# Nanobody mutations at the surface of a stress-response A/B barrel protein

An aspartate, a negative charge at the end of a run of hydrophobic β-strand residues, marks the binding site on this stress-response A/B barrel domain-containing protein from Mesangiospermae. A helical surface beside the strand forms much of the remaining site. All structures and binding outcomes here are computational predictions, and none has been measured.

Target sequence: MEEGEVKHIVLAKFKESVSEEEIQESIKQYANLVNLVPSMKAFSWGKDLSKENMQQGFTHVFESTFESTQGVAEYVSHPSHVEYATLLLSQLDNVIVVDYKPTPVRL

Starting nanobody: QVQLVESGGGLVQPGGSLRLSCVASGFTSSTIRVLLMGWFRQAPGKEREGLSLIVAASGGVTSYSDSVKGRFTISRDNAKNTVYLQMNSLKPEDTAVYYCVALIRENSAYYLYWGQGTQVTVSS

This is the structural model for those sequences.
């Protein structure tokens, strides 16, 4: 694991009117940013599997990997990201975004 | 507390023009950064739709939905934390409440703030 790696986490609640097919197409466009935005090194996603009912309506988690906080800044302002964000934000009821650097834990 | 205040809505005839403004204020900490601003709208009986975004950073990259591309122009004044939407060739289907949005970074988290909305009515 490289020092300075930054995880960009997006929690999303899609509008009820957005079909599963539309969500999968949107995710394909999100993932394709890895090919279009040089600073974006990796992407993965998943649906909430929790049983505690504490997810507060968020249904999807998206994770992107950057080499630095500068890399995240370049991504946020990149034309391809700005274009995709217009689509994504129109599909969401709510969103939370968090950036963090993983801290190894020695047990 | 960050606030977004829209202005410039009103009644206009088809083919007319309006210019919306939105001012972001209430920055209580130097760690708060506006990253993107933009416009959404919600017409009666329809879902809220995204119209246009503009990057706050230098360069001013913009994006438009297909429904407004070529008719609407987003711009900003960085010194005033203000975003504008120039709406030309207005049609009755553009009748909606128009909302300003801002994506704001506070420390390591991002928040989406919404204005209260301004009514635009295009009526023959």
């Amino acid at each position: 694991m490289e020092e300075g790696e930054v995880k960009h986490i997006v929690l999303a609640k899609f509008k009820e009117s957005v079909s599963e097919e539309e969500i999968q197409e949107s995710i394909k466009q999100y993932a394709n940013l890895v090919n279009l935005v040089p600073s974006m090194k990796a992407f993965s996603w998943g649906k909430d599997l929790s049983k505690e009912n504490m997810q507060q309506g968020f249904t999807h988690v998206f994770e992107s990997t950057f080499e630095s906080t500068q890399g995240v800044a370049e991504y946020v302002s990149h034309p391809s990201h700005v274009e995709y964000a217009t689509l994504l934000l129109s599909q969401l009821d709510n969103v939370i975004v968090v950036d963090y650097k993983p801290t190894p834990v020695r047990l | 507390q960050v606030q977004l205040v829209e202005s410039g809505g009103g009644l206009v005839q088809p083919g007319g023009s309006l210019r919306l403004s939105c001012v972001a204020s209430g920055f209580t900490s130097s760690t708060i950064r506006v990253l993107l601003m933009g416009w959404f709208r919600q017409a009666p009986g329809k879902e809220r739709e995204g119209l246009s975004l503009i990057v706050a950073a230098s360069g001013g990259v913009t994006s438009y939905s297909d429904s407004v591309k070529g008719r609407f122009t987003i711009s900003r004044d960085n010194a005033k934390n203000t975003v504008y939407l120039q709406m030309n060739s207005l049609k009755p289907e553009d009748t909606a409440v128009y909302y300003c949005v801002a994506l704001i970074r506070e420390n390591s988290a991002y928040y989406l703030y919404w204005g209260q909305g301004t009514q635009v009515t295009v009526s023959s």

Numbering is sequential along each chain and follows no antibody scheme. In the starting design, the first running best, binder CDR3 pairs with the target strand through the backbones of S108 and Y110, while binder R105 forms a salt bridge with target D99. CDR2 residues L53, V55 and V61 rest on the helical surface.

(1) L35W+S108H+L112Y is a poorer predicted binder than the starting design. Binder L35 originally lies against target V76, S108 shares a backbone hydrogen bond with target D99, and L112 meets target L89 and V95. Three larger rings may crowd these sites, but the mutant cannot be placed reliably.

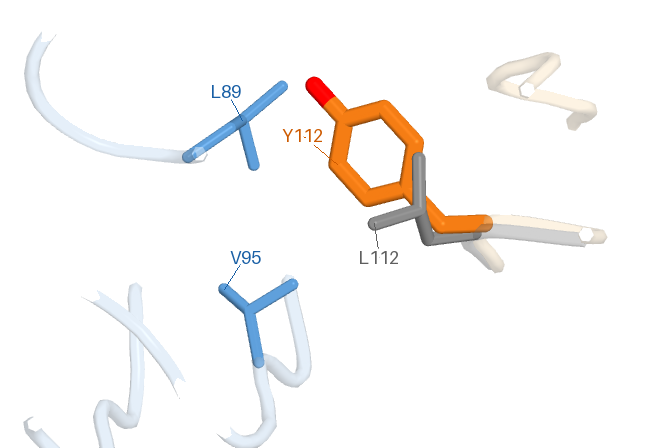
L112Y overlaid on the earlier pose near target L89 and V95, with the old side chain gray, the new one orange and target residues blue. Each close-up shows one of several predicted models, with close polar atoms joined by dashes; a bond that most other predictions lack is treated as absent in the text.

(2) L53G+T62N+S108D also gives a poorer predicted binder. Glycine removes the side chain that covers target A85 and T86, and aspartate puts an acid near target D99; either could be costly. Binder T62 only grazes target V82 beforehand. No dependable pose emerges to reveal the new contacts.

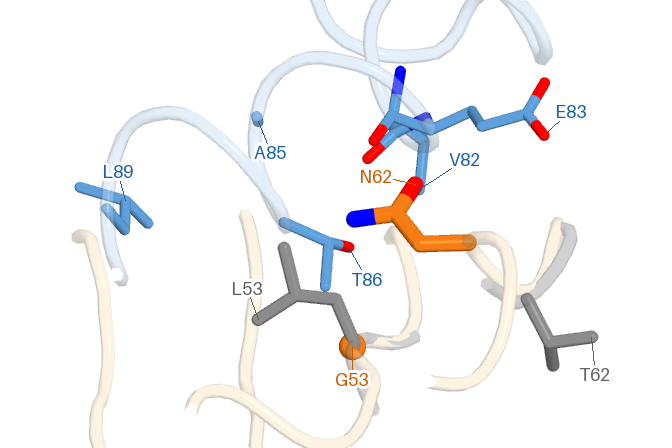
T62N and L53G overlaid on the earlier pose, with target V82, E83, A85, T86 and L89.

(3) With L36H+L53V, the nanobody is a poorer predicted binder. Binder L36 has only marginal contact with target V76 and V82, whereas L53 sits directly on the helix. Valine may fall short of target A85 and T86, although the pose is uncertain and the polar histidine could also contribute.

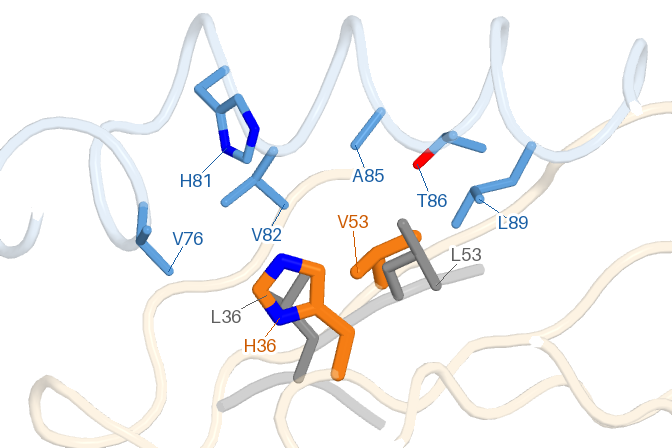
L53V and L36H with target V76, V82, A85, T86 and L89.

(4) Mutant L53Y+R105N is a poorer predicted binder. It puts a bulky ring at the helix contact and removes the positive charge that pairs with target D99. The complex is not modelled with confidence, and the two effects cannot be separated.

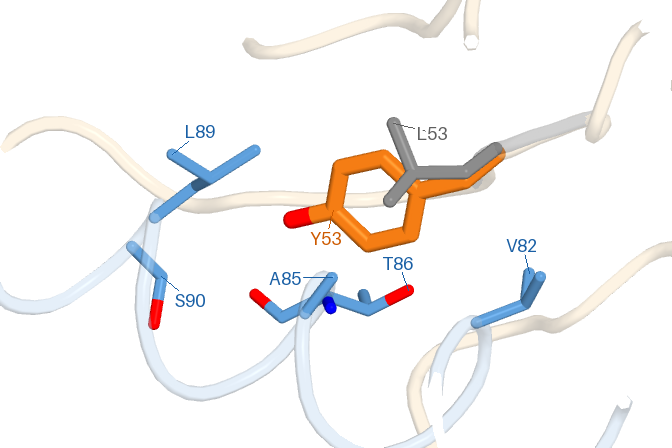
L53Y overlaid on the earlier pose, with target V82, A85, T86, L89 and S90.

(5) L35V+L36F is a comparable predicted binder and is not kept. Binder V35 still meets target V76, while F36 makes no persistent contact. Binder L53 gains target V82 as V61 loses it, and Y110 gains target V76. The CDR3 backbone bonds to target V97 and D99 disappear, so gains and losses may cancel.

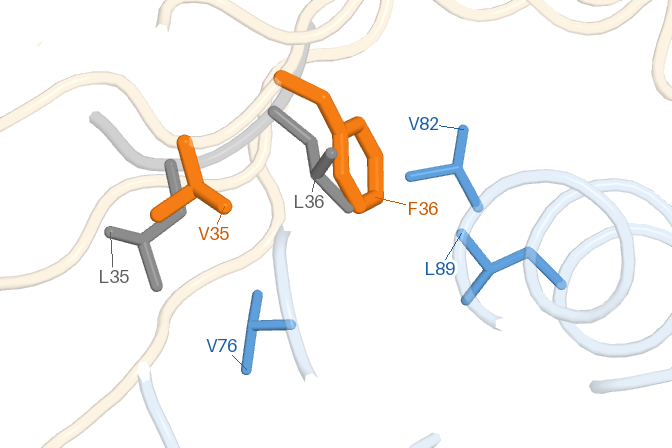
L36F and L35V with target V76, V82 and L89.

(6) L53T alone yields a poorer predicted binder. Leucine's contact with target A85 and T86 gives way to an unresolved pose. Threonine is shorter, more polar and β-branched, which suggests that this patch of helix prefers the reach and nonpolar shape of leucine.

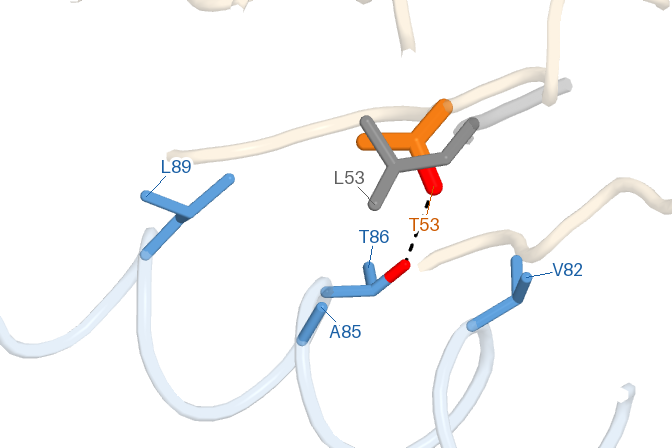
L53T with target V82, A85, T86 and L89.

(7) L36M+V55M+S108F is a poorer predicted binder. Binder V55 originally fits against target S77 and V82, L36 is peripheral, and S108 bonds to target D99 through its backbone. The longer or bulkier replacements may fit badly, but without a reliable pose no single mutation can be blamed.

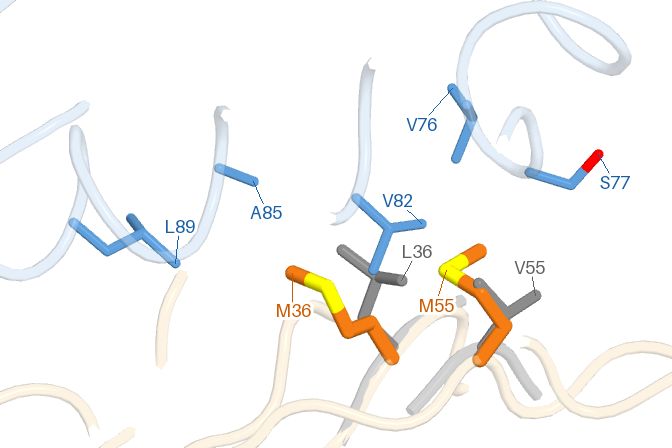
V55M and L36M with target V76, S77, V82, A85 and L89.

(8) Combining V55Y+L112E produces a poorer predicted binder. Tyrosine may be too large for valine's place against target S77 and V82, and glutamate brings a charge to the nonpolar target pair L89 and V95. Both explanations are tentative because the mutant's placement is uncertain.

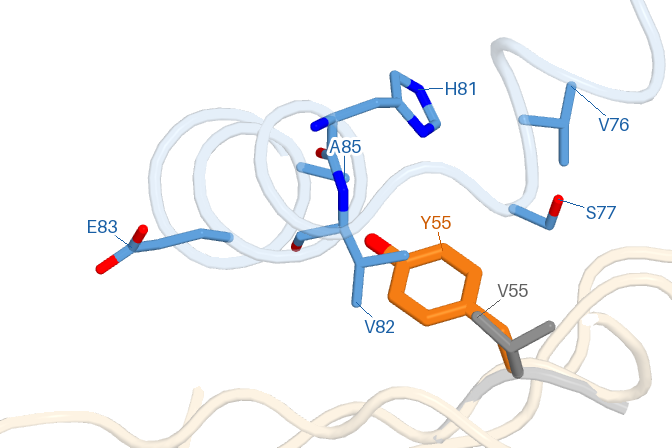
V55Y overlaid on the earlier pose, with target V76, S77, H81 and V82.

(9) S108R+A109I is about as good a predicted binder as the starting design, which remains the running best. Binder R108 brushes target V97, V98 and D99 but lacks serine's backbone bond and forms no salt bridge. Binder I109 only skims target I96 and V97, little more than alanine does.

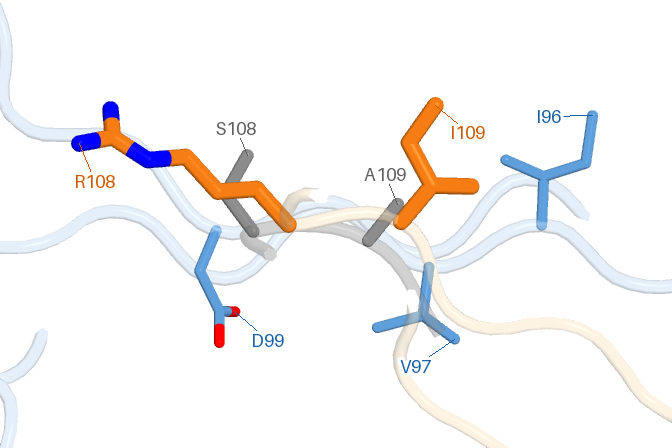
S108R and A109I with target I96, V97 and D99.

(10) L35V+A109I is a better predicted binder and becomes the running best. Binder V35 eases away from target V76, I109 lightly touches target V97 and V98, and the backbone of binder G50 gains a hydrogen bond to target S90. A small shift in seating may be responsible. Each mutation appears earlier in a neutral pair, so neither earns the credit alone.

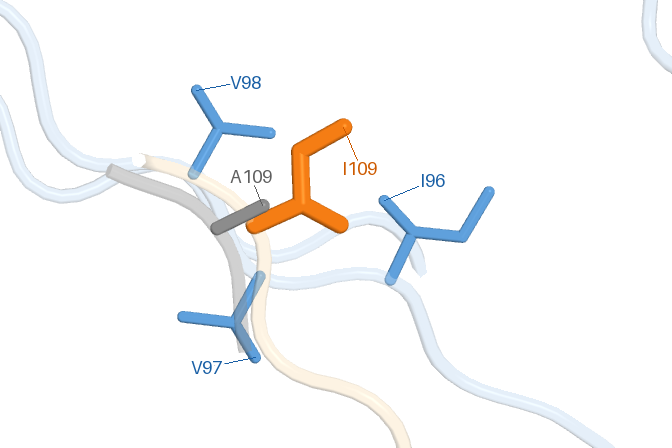
A109I with target I96, V97 and V98.

(11) Adding V61I gives a poorer predicted binder. Isoleucine contacts target P79 and V82 just as valine does, while binder G50 loses its bond to target S90. The extra carbon may nudge CDR2 on the helix, although the local contacts do not explain the result.

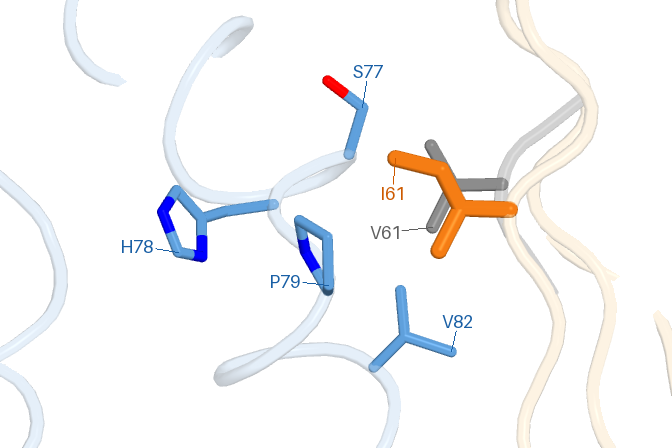
V61I with target S77, H78, P79 and V82.

(12) Y110D is a far better predicted binder and is carried forward. Aspartate keeps the backbone bond and packing with target V97 but gives up tyrosine's contacts with target D99. Binder I109, Y111 and L53 now pack against target V98, I96 and L89, respectively, while the backbone bonds from binder G50 and S108 are lost. Removing the ring plausibly lets CDR3 settle along the hydrophobic strand, outweighing the lost hydrogen bonds.

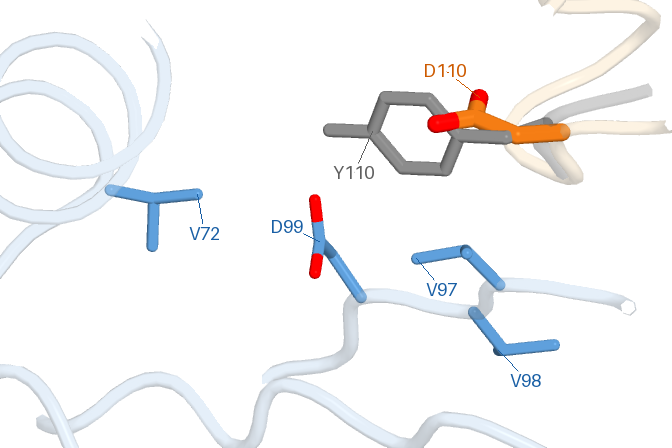
Y110D with target V72, V97, V98 and D99.

(13) Against this running best, L103F+I109V+Y111I is a poorer predicted binder. Binder F103 extends a faint contact into packing with target L89, V95 and V97, and V109 retains target V98. The backbones of binder R48 and G50 gain bonds to target K15 and S90. Binder I111, however, loses target I96, a loss that may outweigh these additions.

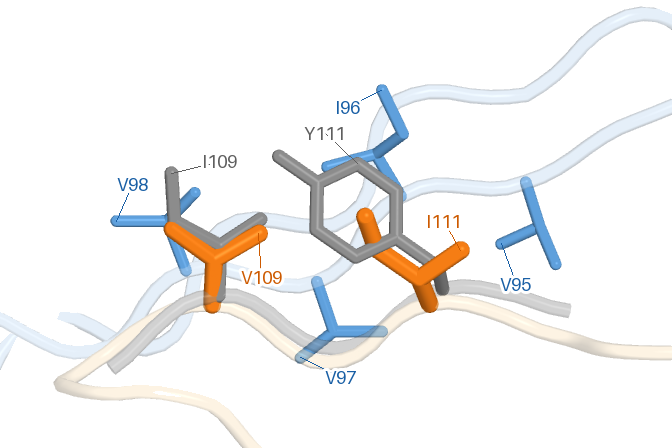
I109V and Y111I with target V95, I96, V97 and V98.

(14) L36Q+V55T+Y111W is a far poorer predicted binder. Polar groups replace binder L36, at the fringe of target L89, and V55, against target V82, while a larger ring replaces the tyrosine on target I96. Nonpolar packing may suffer on both helix and strand, but no trustworthy pose is available to confirm this.

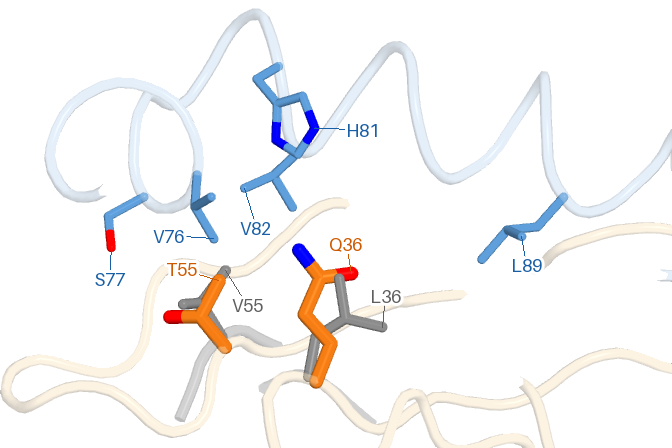
V55T and L36Q with target V76, S77, H81, V82 and L89.

(15) S108F+L112I makes a poorer predicted binder. Binder F108, like serine, only skirts the target strand. Binder I112 keeps target V95 but loses target L89, and a salt bridge that the running best makes between binder E47 and target K15 disappears. The altered branching at position 112 may matter, though it is not tested alone.

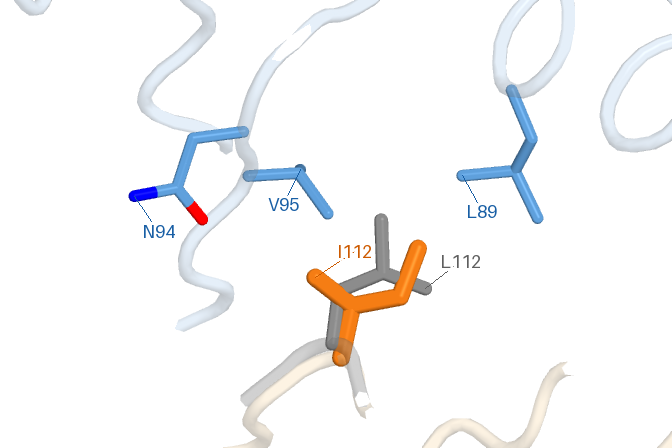
L112I with target L89, N94 and V95.

(16) T31S+I32D+L103I makes a better predicted binder, and all three mutations are kept. Binder positions 31 and 32 in CDR1 have no stable target contact before or after. Binder I103 lightly touches target L89 as well as V95, and L112 gains packing with target N94. These modest changes do not clearly account for the improvement.

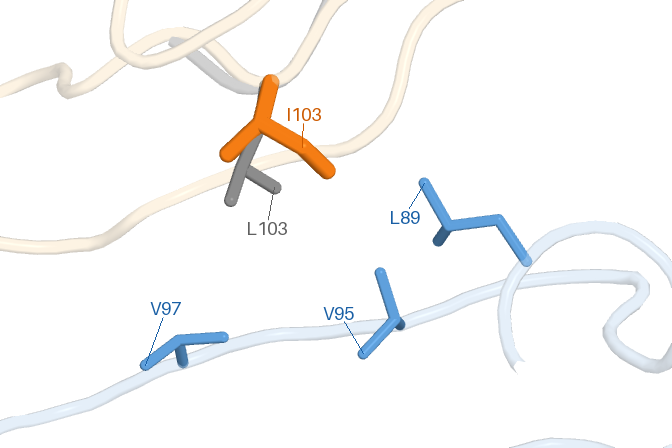
L103I with target L89, V95 and V97.

(17) L53I+V61M+I103V is a poorer predicted binder. Binder I53 keeps target A85 but trades T86 for V82, and binder S63 loses its hydrogen bond to target T86. Binder M61 preserves valine's contacts, while V103 withdraws from the target and L112 picks up target L89. A looser hold around target T86 is one possible cause.

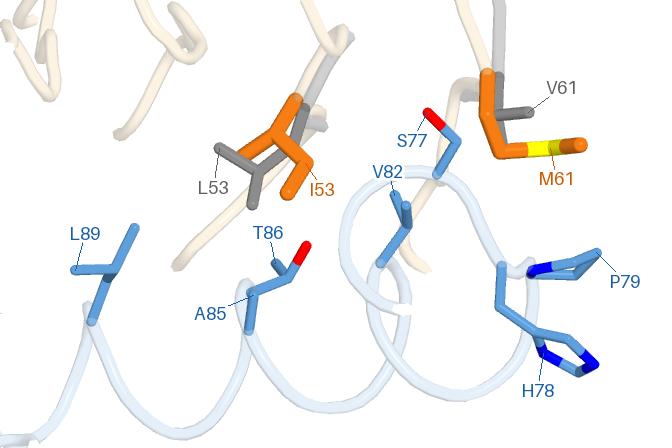
V61M and L53I with target S77, P79, V82, A85 and T86.

The overall best is mutant 16, which carries T31S+I32D+L35V+L103I+A109I+Y110D. It is a far better predicted binder than the starting design, and its interface is modelled with confidence.

Final nanobody: QVQLVESGGGLVQPGGSLRLSCVASGFTSSSDRVVLMGWFRQAPGKEREGLSLIVAASGGVTSYSDSVKGRFTISRDNAKNTVYLQMNSLKPEDTAVYYCVAIIRENSIDYLYWGQGTQVTVSS

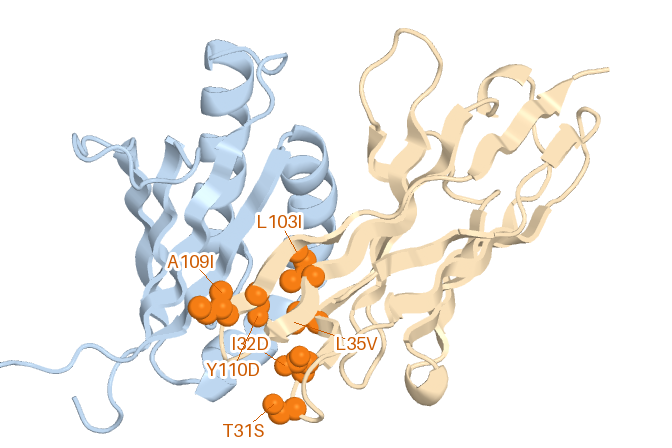
The final complex, with the target pale blue, the binder pale orange and side chains that differ from the start as orange spheres.

Along the target strand, the predictions favor a CDR3 that combines backbone pairing with nonpolar packing. Binder D110 bonds to target V97, and this small residue in place of tyrosine is the one gain traced to a single mutation. Around it, hydrophobic I109, aromatic Y111 and L112 cover target V98, I96 and V95, respectively. Complementary charges flank the site, with binder R105 at target D99 and binder E47 at target K15.

On the helical surface, the predictions favor leucine at binder position 53 over target A85 and T86, and valines at positions 55 and 61 near target V82. The unmutated framework adds binder F40 against target L89 and S90, and a hydrogen bond from binder S63 to target T86. The clearest mutations to avoid are L53T and V61I, each unfavorable alone. Every mutant that replaces binder L53, V55, Y111 or L112 is also a poorer predicted binder, though mostly in combinations that leave the individual cause open.